Student: The target is a Bacteroidota antitoxin Xre/MbcA/ParS-like toxin-binding domain-containing protein: MGKLEQYFKGEESWIKYSNLFGEDWTNSNFQLKLLEKCNGKLDIAKVIFYHLGENSLKWMDSNVPALDDLTPLECLNDEKLINRLKECLHRFP

The starting binder is a nanobody, numbered sequentially along its chain: DVQLVESGGGLVQPGGSLRLSCAASGFTFSAASVGWFRQAPGKEREFIGSISRGRSEAFYAVSEKGRFTISRDNSKNTLYLQMNSLRPEDTAVYYCAALIIDSGGIAYLYWGQGTLVTVSS

The predicted pose of the binder on its target:
Amino acid sequence: MGKLEQYFKGEESWIKYSNLFGEDWTNSNFQLKLLEKCNGKLDIAKVIFYHLGENSLKWMDSNVPALDDLTPLECLNDEKLINRLKECLHRFP
Amino acid sequence: DVQLVESGGGLVQPGGSLRLSCAASGFTFSAASVGWFRQAPGKEREFIGSISRGRSEAFYAVSEKGRFTISRDNSKNTLYLQMNSLRPEDTAVYYCAALIIDSGGIAYLYWGQGTLVTVSS
């Protein structure tokens, strides 16, 4: 299969998806650390926290097969890789 | 072995209802996030909704607009999707998915094989 960024549905679709997860975001100390780790990208941080919870920071540093073995942190370095991360997250239940 | 097996798909007329089941095995069901996706012919896979690990209430993608209800029965290791007021555009293969996080914090995503729902006269 091709890399996940090829399936990215566009920023509008992503924003609609990410807005589903705002209720759990309380600006806790952990959440603010996660936000900083996500380079201040609140949409991404909210989705990661919703799915991974207390494992979010660890996951950011883990090699993820769906990201072609990159870490989520590494994916923040350019737009193609950011889209790969977003599509990966968009596929989590 | 982790398994997710969907059932309950079939042919239904517009306006009808259908209940899908997803039988799960091989993991601690109550500790997983579980949800439903669908893929219509020629379209991209679409998130329907899910119940997160540790929670009892489902959340839903905006597009379903209240016609679908997700529930889970932890005693039967089963996730359900109740679909009401079905329309031809609901025709799709419906997939169950589970996100499982192990003791080391590693996330694993599993999919079922899917069950076909056809809404047609």
């Amino acid at each position: 299969m091709g890399k996940l960024e090829q399936y990215f549905k566009g920023e509008e679709s992503w924003i609609k998806y990410s807005n589903l997860f705002g209720e759990d975001w309380t600006n806790s100390n952990f959440q603010l650390k996660l936000l900083e780790k996500c380079n201040g990208k609140l949409d991404i941080a909210k989705v990661i926290f919703y799915h991974l919870g207390e494992n979010s920071l660890k996951w950011m540093d883990s090699n993820v097969p769906a990201l072609d073995d990159l870490t989520p942190l590494e994916c923040l370095n350019d737009e193609k890789l950011i889209n790969r991360l977003k599509e990966c997250l968009h596929r989590f239940p | 072995d982790v398994q997710l097996v969907e059932s309950g798909g079939g042919l239904v007329q517009p306006g009808g209802s259908l209940r899908l089941s997803c039988a799960a095995s091989g993991f601690t069901f109550s500790a997983a996030s579980v949800g439903w996706f669908r893929q219509a012919p020629g379209k991209e896979r679409e998130f329907i909704g899910s119940i997160s690990r540790g929670r009892s209430e489902a959340f839903y993608a905006v597009s379903e607009k209240g016609r679908f209800t997700i529930s889970r029965d932890n005693s039967k290791n089963t996730l359900y999707l109740q679909m009401n007021s079905l329309r031809p555009e609901d025709t799709a293969v419906y997939y169950c998915a589970a996100l499982i996080i192990d003791s080391g914090g590693i996330a694993y995503l599993y999919w079922g094989q899917g069950t076909l729902v056809t809404v047609s006269s």

How does it sit?

Tutor: All structures and outcomes here are computed, not measured. The binder's Phe37, Leu99 and Leu109 gather around the target's last residues, Phe92 and Pro93. In CDR2, Phe59 lies against target Leu20, Phe21 and Tyr50, and Arg55 forms a salt bridge with target Asp24. This is our first template, the running best on which each step's swaps are made.

Student: Would phenylalanine in place of Ser52, valine in place of Phe59, tryptophan in place of Leu99 and phenylalanine in place of Ala107 help or hurt?

Tutor: Hurt badly, by prediction. Ser52's hydrogen bond to target Tyr50 is forfeited and three larger rings need room, but no reliable pose emerges to single out a cause.

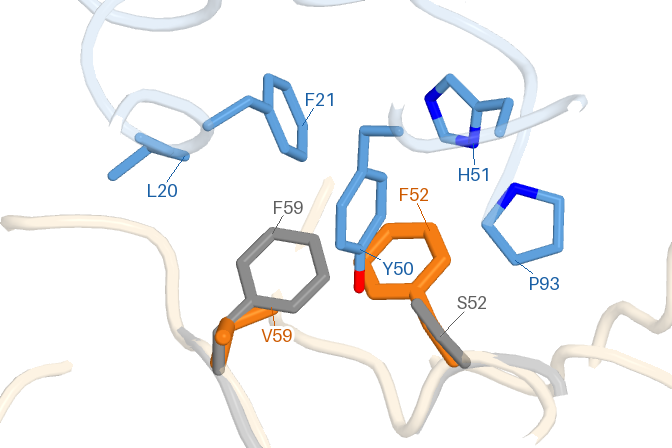
Phenylalanine in place of Ser52 and valine in place of Phe59, overlaid on the earlier pose near target Tyr50, with old side chains gray, new orange and target residues blue. The close-ups each come from a single predicted structure, whose polar contacts are dashed; the text goes by what most predictions agree on, which may be fewer bonds.

Student: Do tyrosine in place of Phe59 and leucine in place of Gly105 disrupt association?

Tutor: Yes, predicted association suffers. A hydroxyl may suit the target's oily Leu20 and Phe21 poorly, or leucine may restrict CDR3; the placement is uncertain.

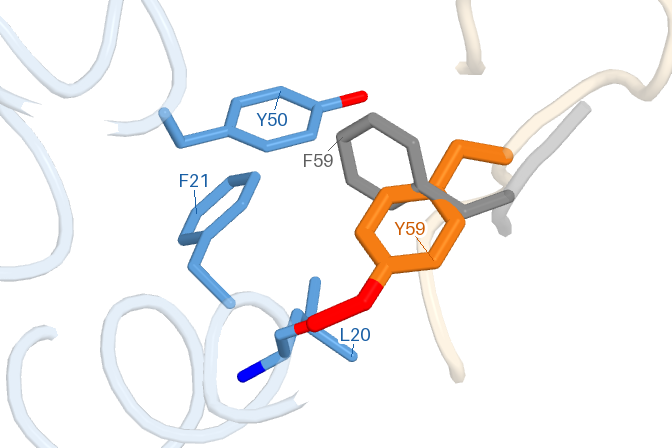
Tyrosine in place of Phe59, near target Leu20, Phe21 and Tyr50.

Student: Do glutamate in place of Gly35, threonine in place of Ser50, valine in place of Leu99 and tryptophan in place of Ile101 hurt binding?

Tutor: Yes, modelled binding falls sharply. The first three positions border target Pro93, so added charge and altered shapes could spoil its niche.

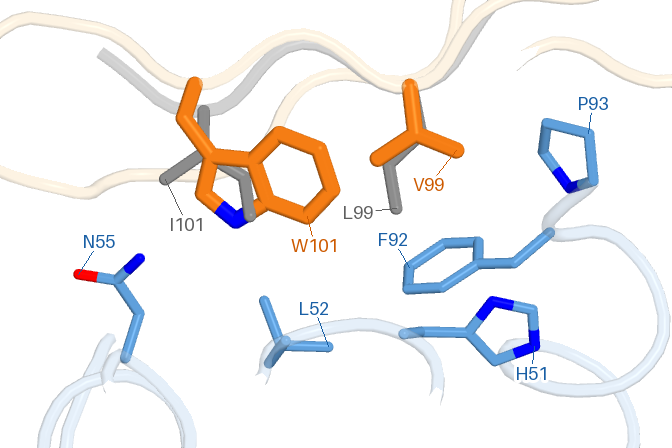
Valine in place of Leu99 and tryptophan in place of Ile101, overlaid near target Leu52 and Phe92.

Student: With aspartate in place of Ile101, how well does it bind?

Tutor: Probably far less well. Ile101 rests against target Leu52 and Asn55, and a short, charged side chain is presumably costly beside that leucine.

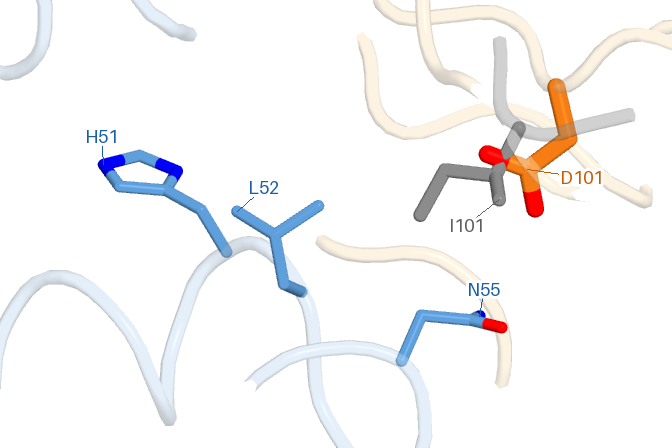
Aspartate in place of Ile101, overlaid near target Leu52 and Asn55.

Student: Tell me if methionine in place of Phe59 and phenylalanine in place of Ala97 compromise binding.

Tutor: Yes, severely, in the prediction. Little Ala97 already touches target Pro93, so a ring may crowd it, while methionine removes the aromatic partner of target Phe21.

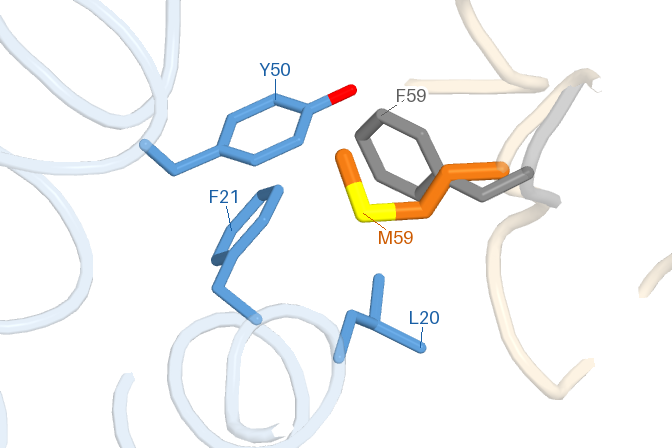
Methionine in place of Phe59, overlaid near target Leu20, Phe21 and Tyr50.

Student: How do asparagine in place of Ser33 and valine in place of Leu109 look?

Tutor: Promising: predicted binding improves. Asn33 grazes target His51 as well as Pro93. Val109 keeps target Phe92 and Pro93 but releases Arg91, and Phe59 leaves target Tyr50. These contacts don't readily explain the gain. Both swaps enter the template.

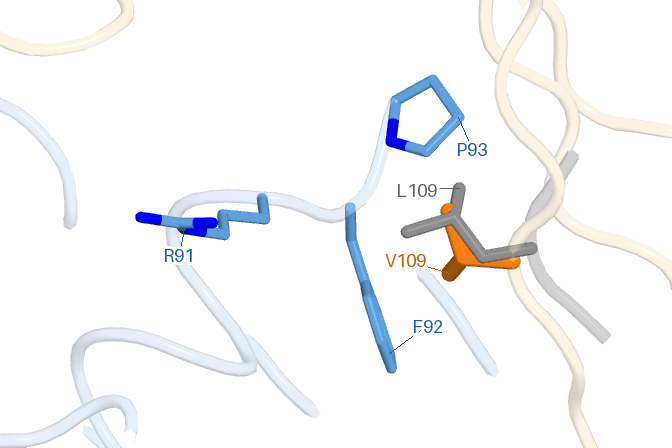
Valine in place of Leu109, near target Arg91, Phe92 and Pro93.

Student: Would tyrosine in place of Leu99 help or hurt?

Tutor: It is predicted to hurt greatly. Leu99 nestles among target His51, Leu52, Phe92 and Pro93. This lone swap suggests that the space fits a branched aliphatic chain better than a long, hydroxyl-tipped ring.

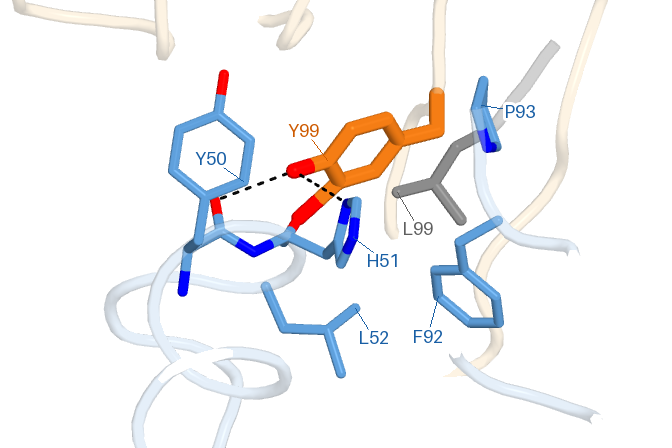
Tyrosine in place of Leu99, near target His51, Phe92 and Pro93.

Student: Do phenylalanine in place of Ile101 and leucine in place of Ala107 disrupt association?

Tutor: Yes, heavily, as modelled. Both positions adjoin target Leu52, and Ala107 also skims target Trp59. Enlarging them together may overfill the gap.

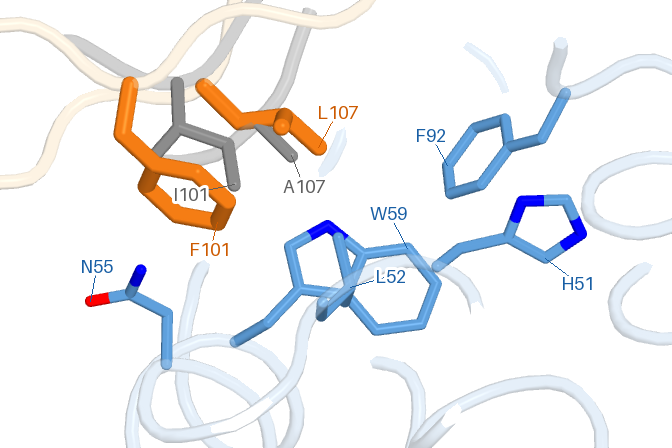
Phenylalanine in place of Ile101 and leucine in place of Ala107, near target Leu52 and Trp59.

Student: Do valine in place of Asn33 and aspartate in place of Arg55 hurt binding?

Tutor: Yes, expected binding drops steeply. Aspartate puts a like charge where Arg55 pairs with target Asp24, though losing the amide near target His51 may matter too.

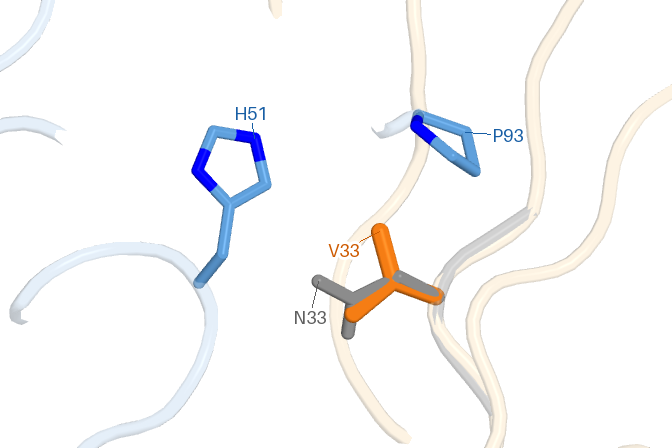
Valine in place of Asn33, overlaid near target His51 and Pro93.

Student: With leucine in place of Gly35, serine in place of Arg55, phenylalanine in place of Leu99 and lysine in place of Gly105, how well does it bind?

Tutor: Probably much worse. Serine cannot keep the salt bridge, and two bulkier side chains may compete for room around target Pro93.

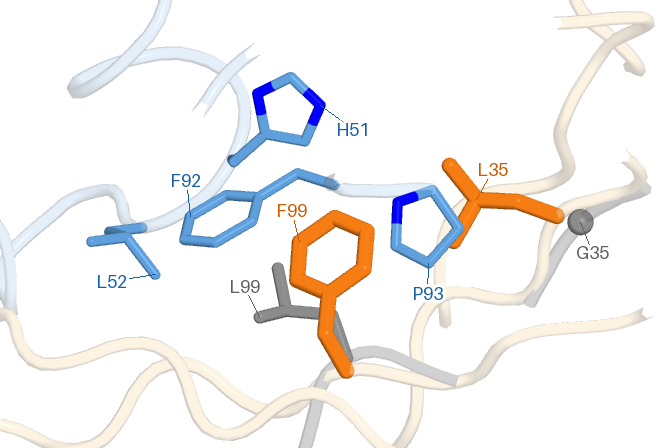
Phenylalanine in place of Leu99 and leucine in place of Gly35, overlaid near target Phe92 and Pro93.

Student: Tell me if methionine in place of Asn33, aspartate in place of Arg55, leucine in place of Phe59 and asparagine in place of Leu99 compromise binding.

Tutor: Yes, the computed loss is large. The charge facing target Asp24 reverses and two hydrophobic contacts change, so blame cannot be apportioned.

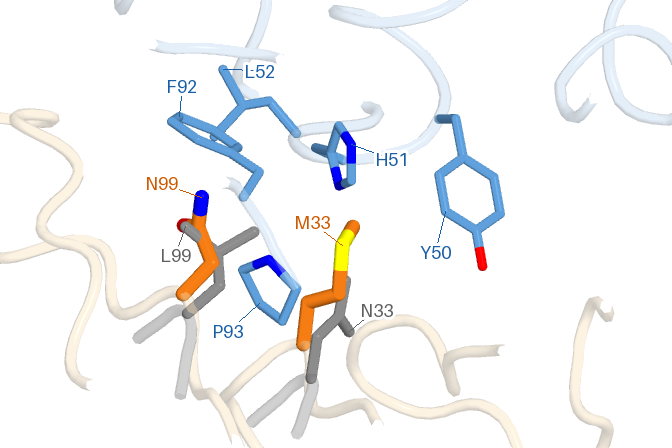
Asparagine in place of Leu99 and methionine in place of Asn33, near target His51 and Pro93.

Student: How do tryptophan in place of Ser50 and serine in place of Ala98 look?

Tutor: Very poor for predicted binding. Ser50 hydrogen-bonds to the backbone of target Pro93; tryptophan removes that hydroxyl and likely intrudes on the proline.

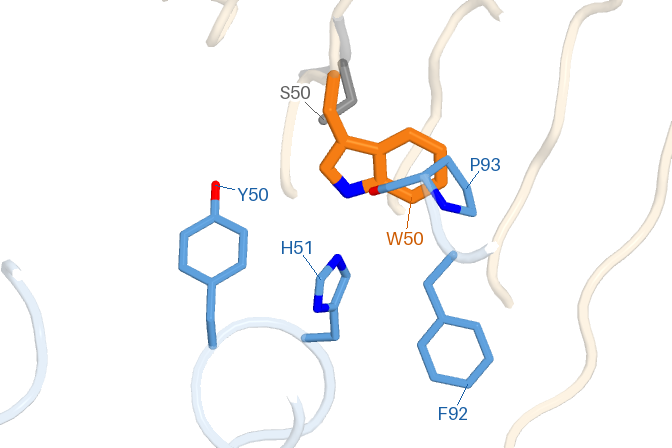
Tryptophan in place of Ser50, overlaid near target Pro93.

Student: Would aspartate in place of Ala98 and glutamine in place of Ile101 help or hurt?

Tutor: Hurt considerably, the prediction says. Glutamine makes the contact with target Leu52 polar, and aspartate may bury a charge near target Pro93.

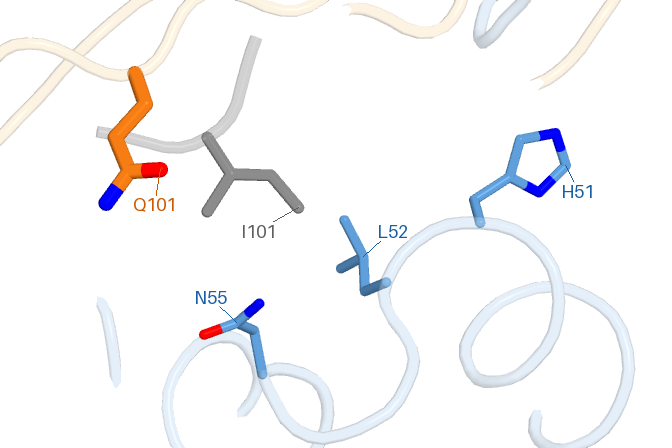
Glutamine in place of Ile101, overlaid near target Leu52 and Asn55.

Student: Do valine in place of Leu99 and arginine in place of Ala107 disrupt association?

Tutor: Yes, modelled association is far weaker. Valine may fall short of target Phe92, while arginine brings bulk and charge beside target Leu52 and Trp59.

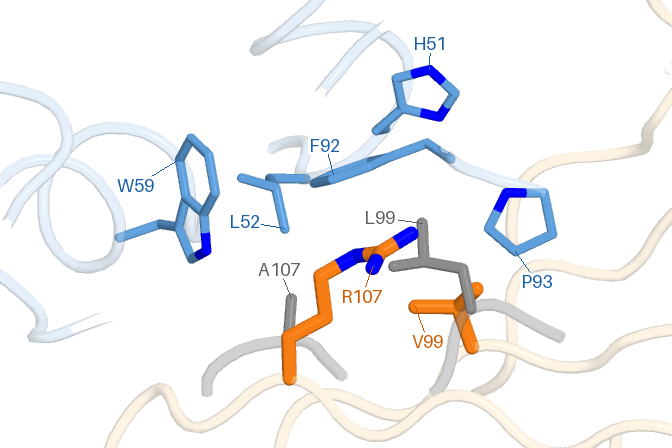
Valine in place of Leu99 and arginine in place of Ala107, near target Trp59 and Phe92.

Student: Do phenylalanine in place of Ser50, methionine in place of Phe59, glutamine in place of Gly105 and lysine in place of Val109 hurt binding?

Tutor: Yes, a large loss is expected. Ser50 and Val109 both meet target Pro93, where a ring or a charge may fit badly, though neither swap is isolated.

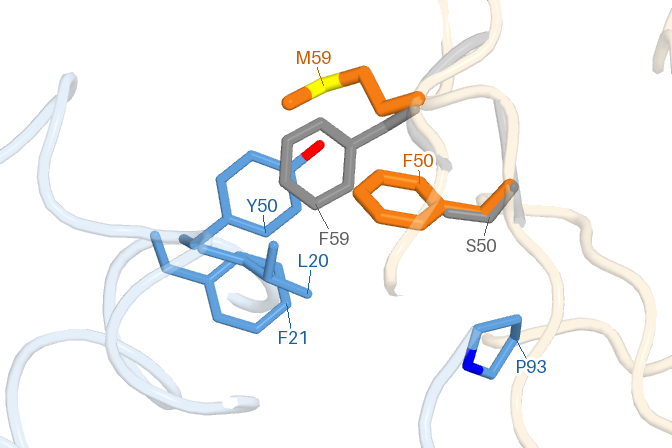
Methionine in place of Phe59 and phenylalanine in place of Ser50, overlaid near target Phe21 and Pro93.

Student: With isoleucine in place of Ser52, tyrosine in place of Arg53, leucine in place of Ile101 and glycine in place of Asp102, how well does it bind?

Tutor: Probably better. Ile52 trades a hydrogen bond for nonpolar contact with target Tyr50. Tyr53 gives up arginine's bond to the target's His51 backbone, while Asn33 gains one. Leu101 keeps target Asn55 but loosens from Leu52, and position 102 still has no lasting contact.

Elsewhere, Phe47 meets target Tyr17 and Phe59 regains target Tyr50, while Leu99 loses target His51 and Gly104 its bond to target Lys58. The credit cannot be divided, and all four swaps join the template.

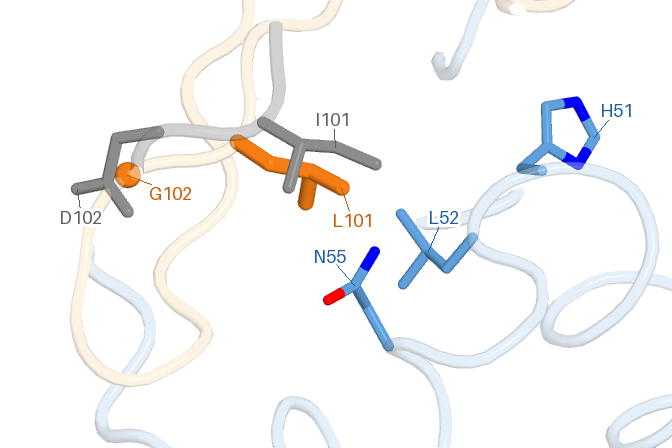
Leucine in place of Ile101 and glycine in place of Asp102, near target Leu52 and Asn55.

Student: Tell me if asparagine in place of Arg55, valine in place of Phe59, tryptophan in place of Ala97 and histidine in place of Leu101 compromise binding.

Tutor: Yes, predicted binding is badly compromised. The salt bridge goes, valine offers target Phe21 less surface, and tryptophan may collide with target Pro93.

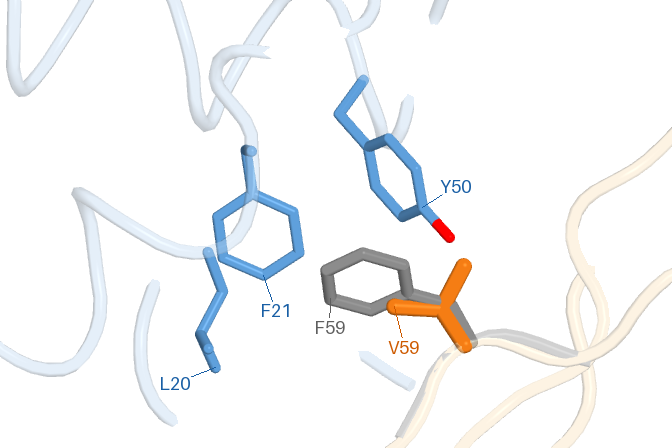
Valine in place of Phe59, overlaid near target Leu20, Phe21 and Tyr50.

Student: How does phenylalanine in place of Gly54 look?

Tutor: Promising: modelled binding improves. Glycine has no stable contact, whereas the ring lies across target His51, Leu52 and Gly53, plausibly covering unused surface. Arg55 gains a hydrogen bond to the target's Tyr50 backbone, although Leu101 eases off target Asn55. The template takes this swap.

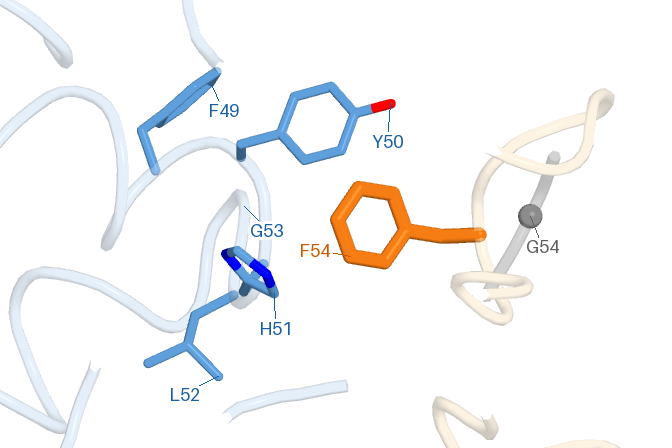
Phenylalanine in place of Gly54, near target His51, Leu52 and Gly53.

Student: Would histidine in place of Asn33, lysine in place of Leu99, and methionine in place of both Leu101 and Gly104 help or hurt?

Tutor: Hurt greatly, as computed. Lysine brings charge against target Phe92 and Pro93. Asn33's bond to target His51 and Gly104's backbone bond to target Ser62 may suffer too.

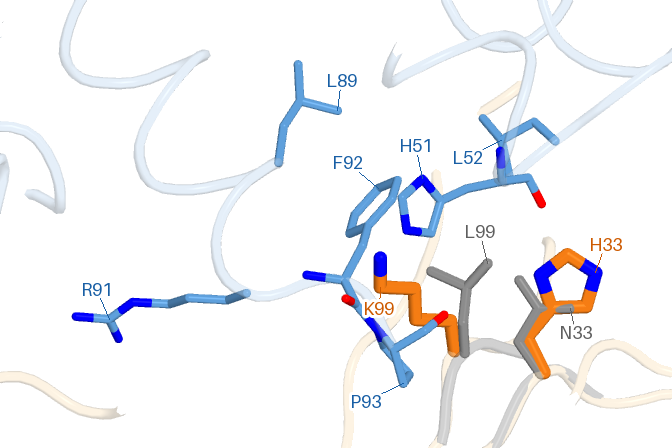
Lysine in place of Leu99 and histidine in place of Asn33, overlaid near target His51, Phe92 and Pro93.

Student: Which design comes out best?

Tutor: The template that adds Phe54: DVQLVESGGGLVQPGGSLRLSCAASGFTFSAANVGWFRQAPGKEREFIGSIIYFRSEAFYAVSEKGRFTISRDNSKNTLYLQMNSLRPEDTAVYYCAALILGSGGIAYVYWGQGTLVTVSS

It also carries Asn33, Ile52, Tyr53, Leu101, Gly102 and Val109. It is predicted to bind far better than the start, with moderate confidence in its interface.

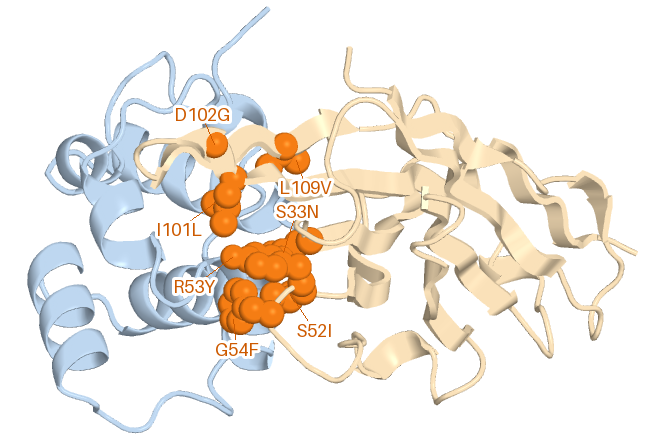
The final complex, target pale blue and binder pale orange, with side chains changed from the start as orange spheres.

Student: What does this target want from a binder?

Tutor: The predictions favor a snug, largely nonpolar cradle for target Phe92 and Pro93, made of the binder's Phe37, aliphatic Leu99 and Val109, and small Ser50 and Ala97. Along target Tyr50 to Gly53, they favor hydrophobic Ile52 and Phe54 on the binder, with Asn33 supplying a hydrogen bond. They also retain aromatic Phe59 against target Leu20 and Phe21, and positive Arg55 opposite target Asp24.

The clearest things to avoid are tyrosine at binder position 99 and aspartate at 101. Crowding target Pro93 or removing the salt bridge also looks unfavorable, but those lessons are tentative, since they come from combined swaps with no dependable pose.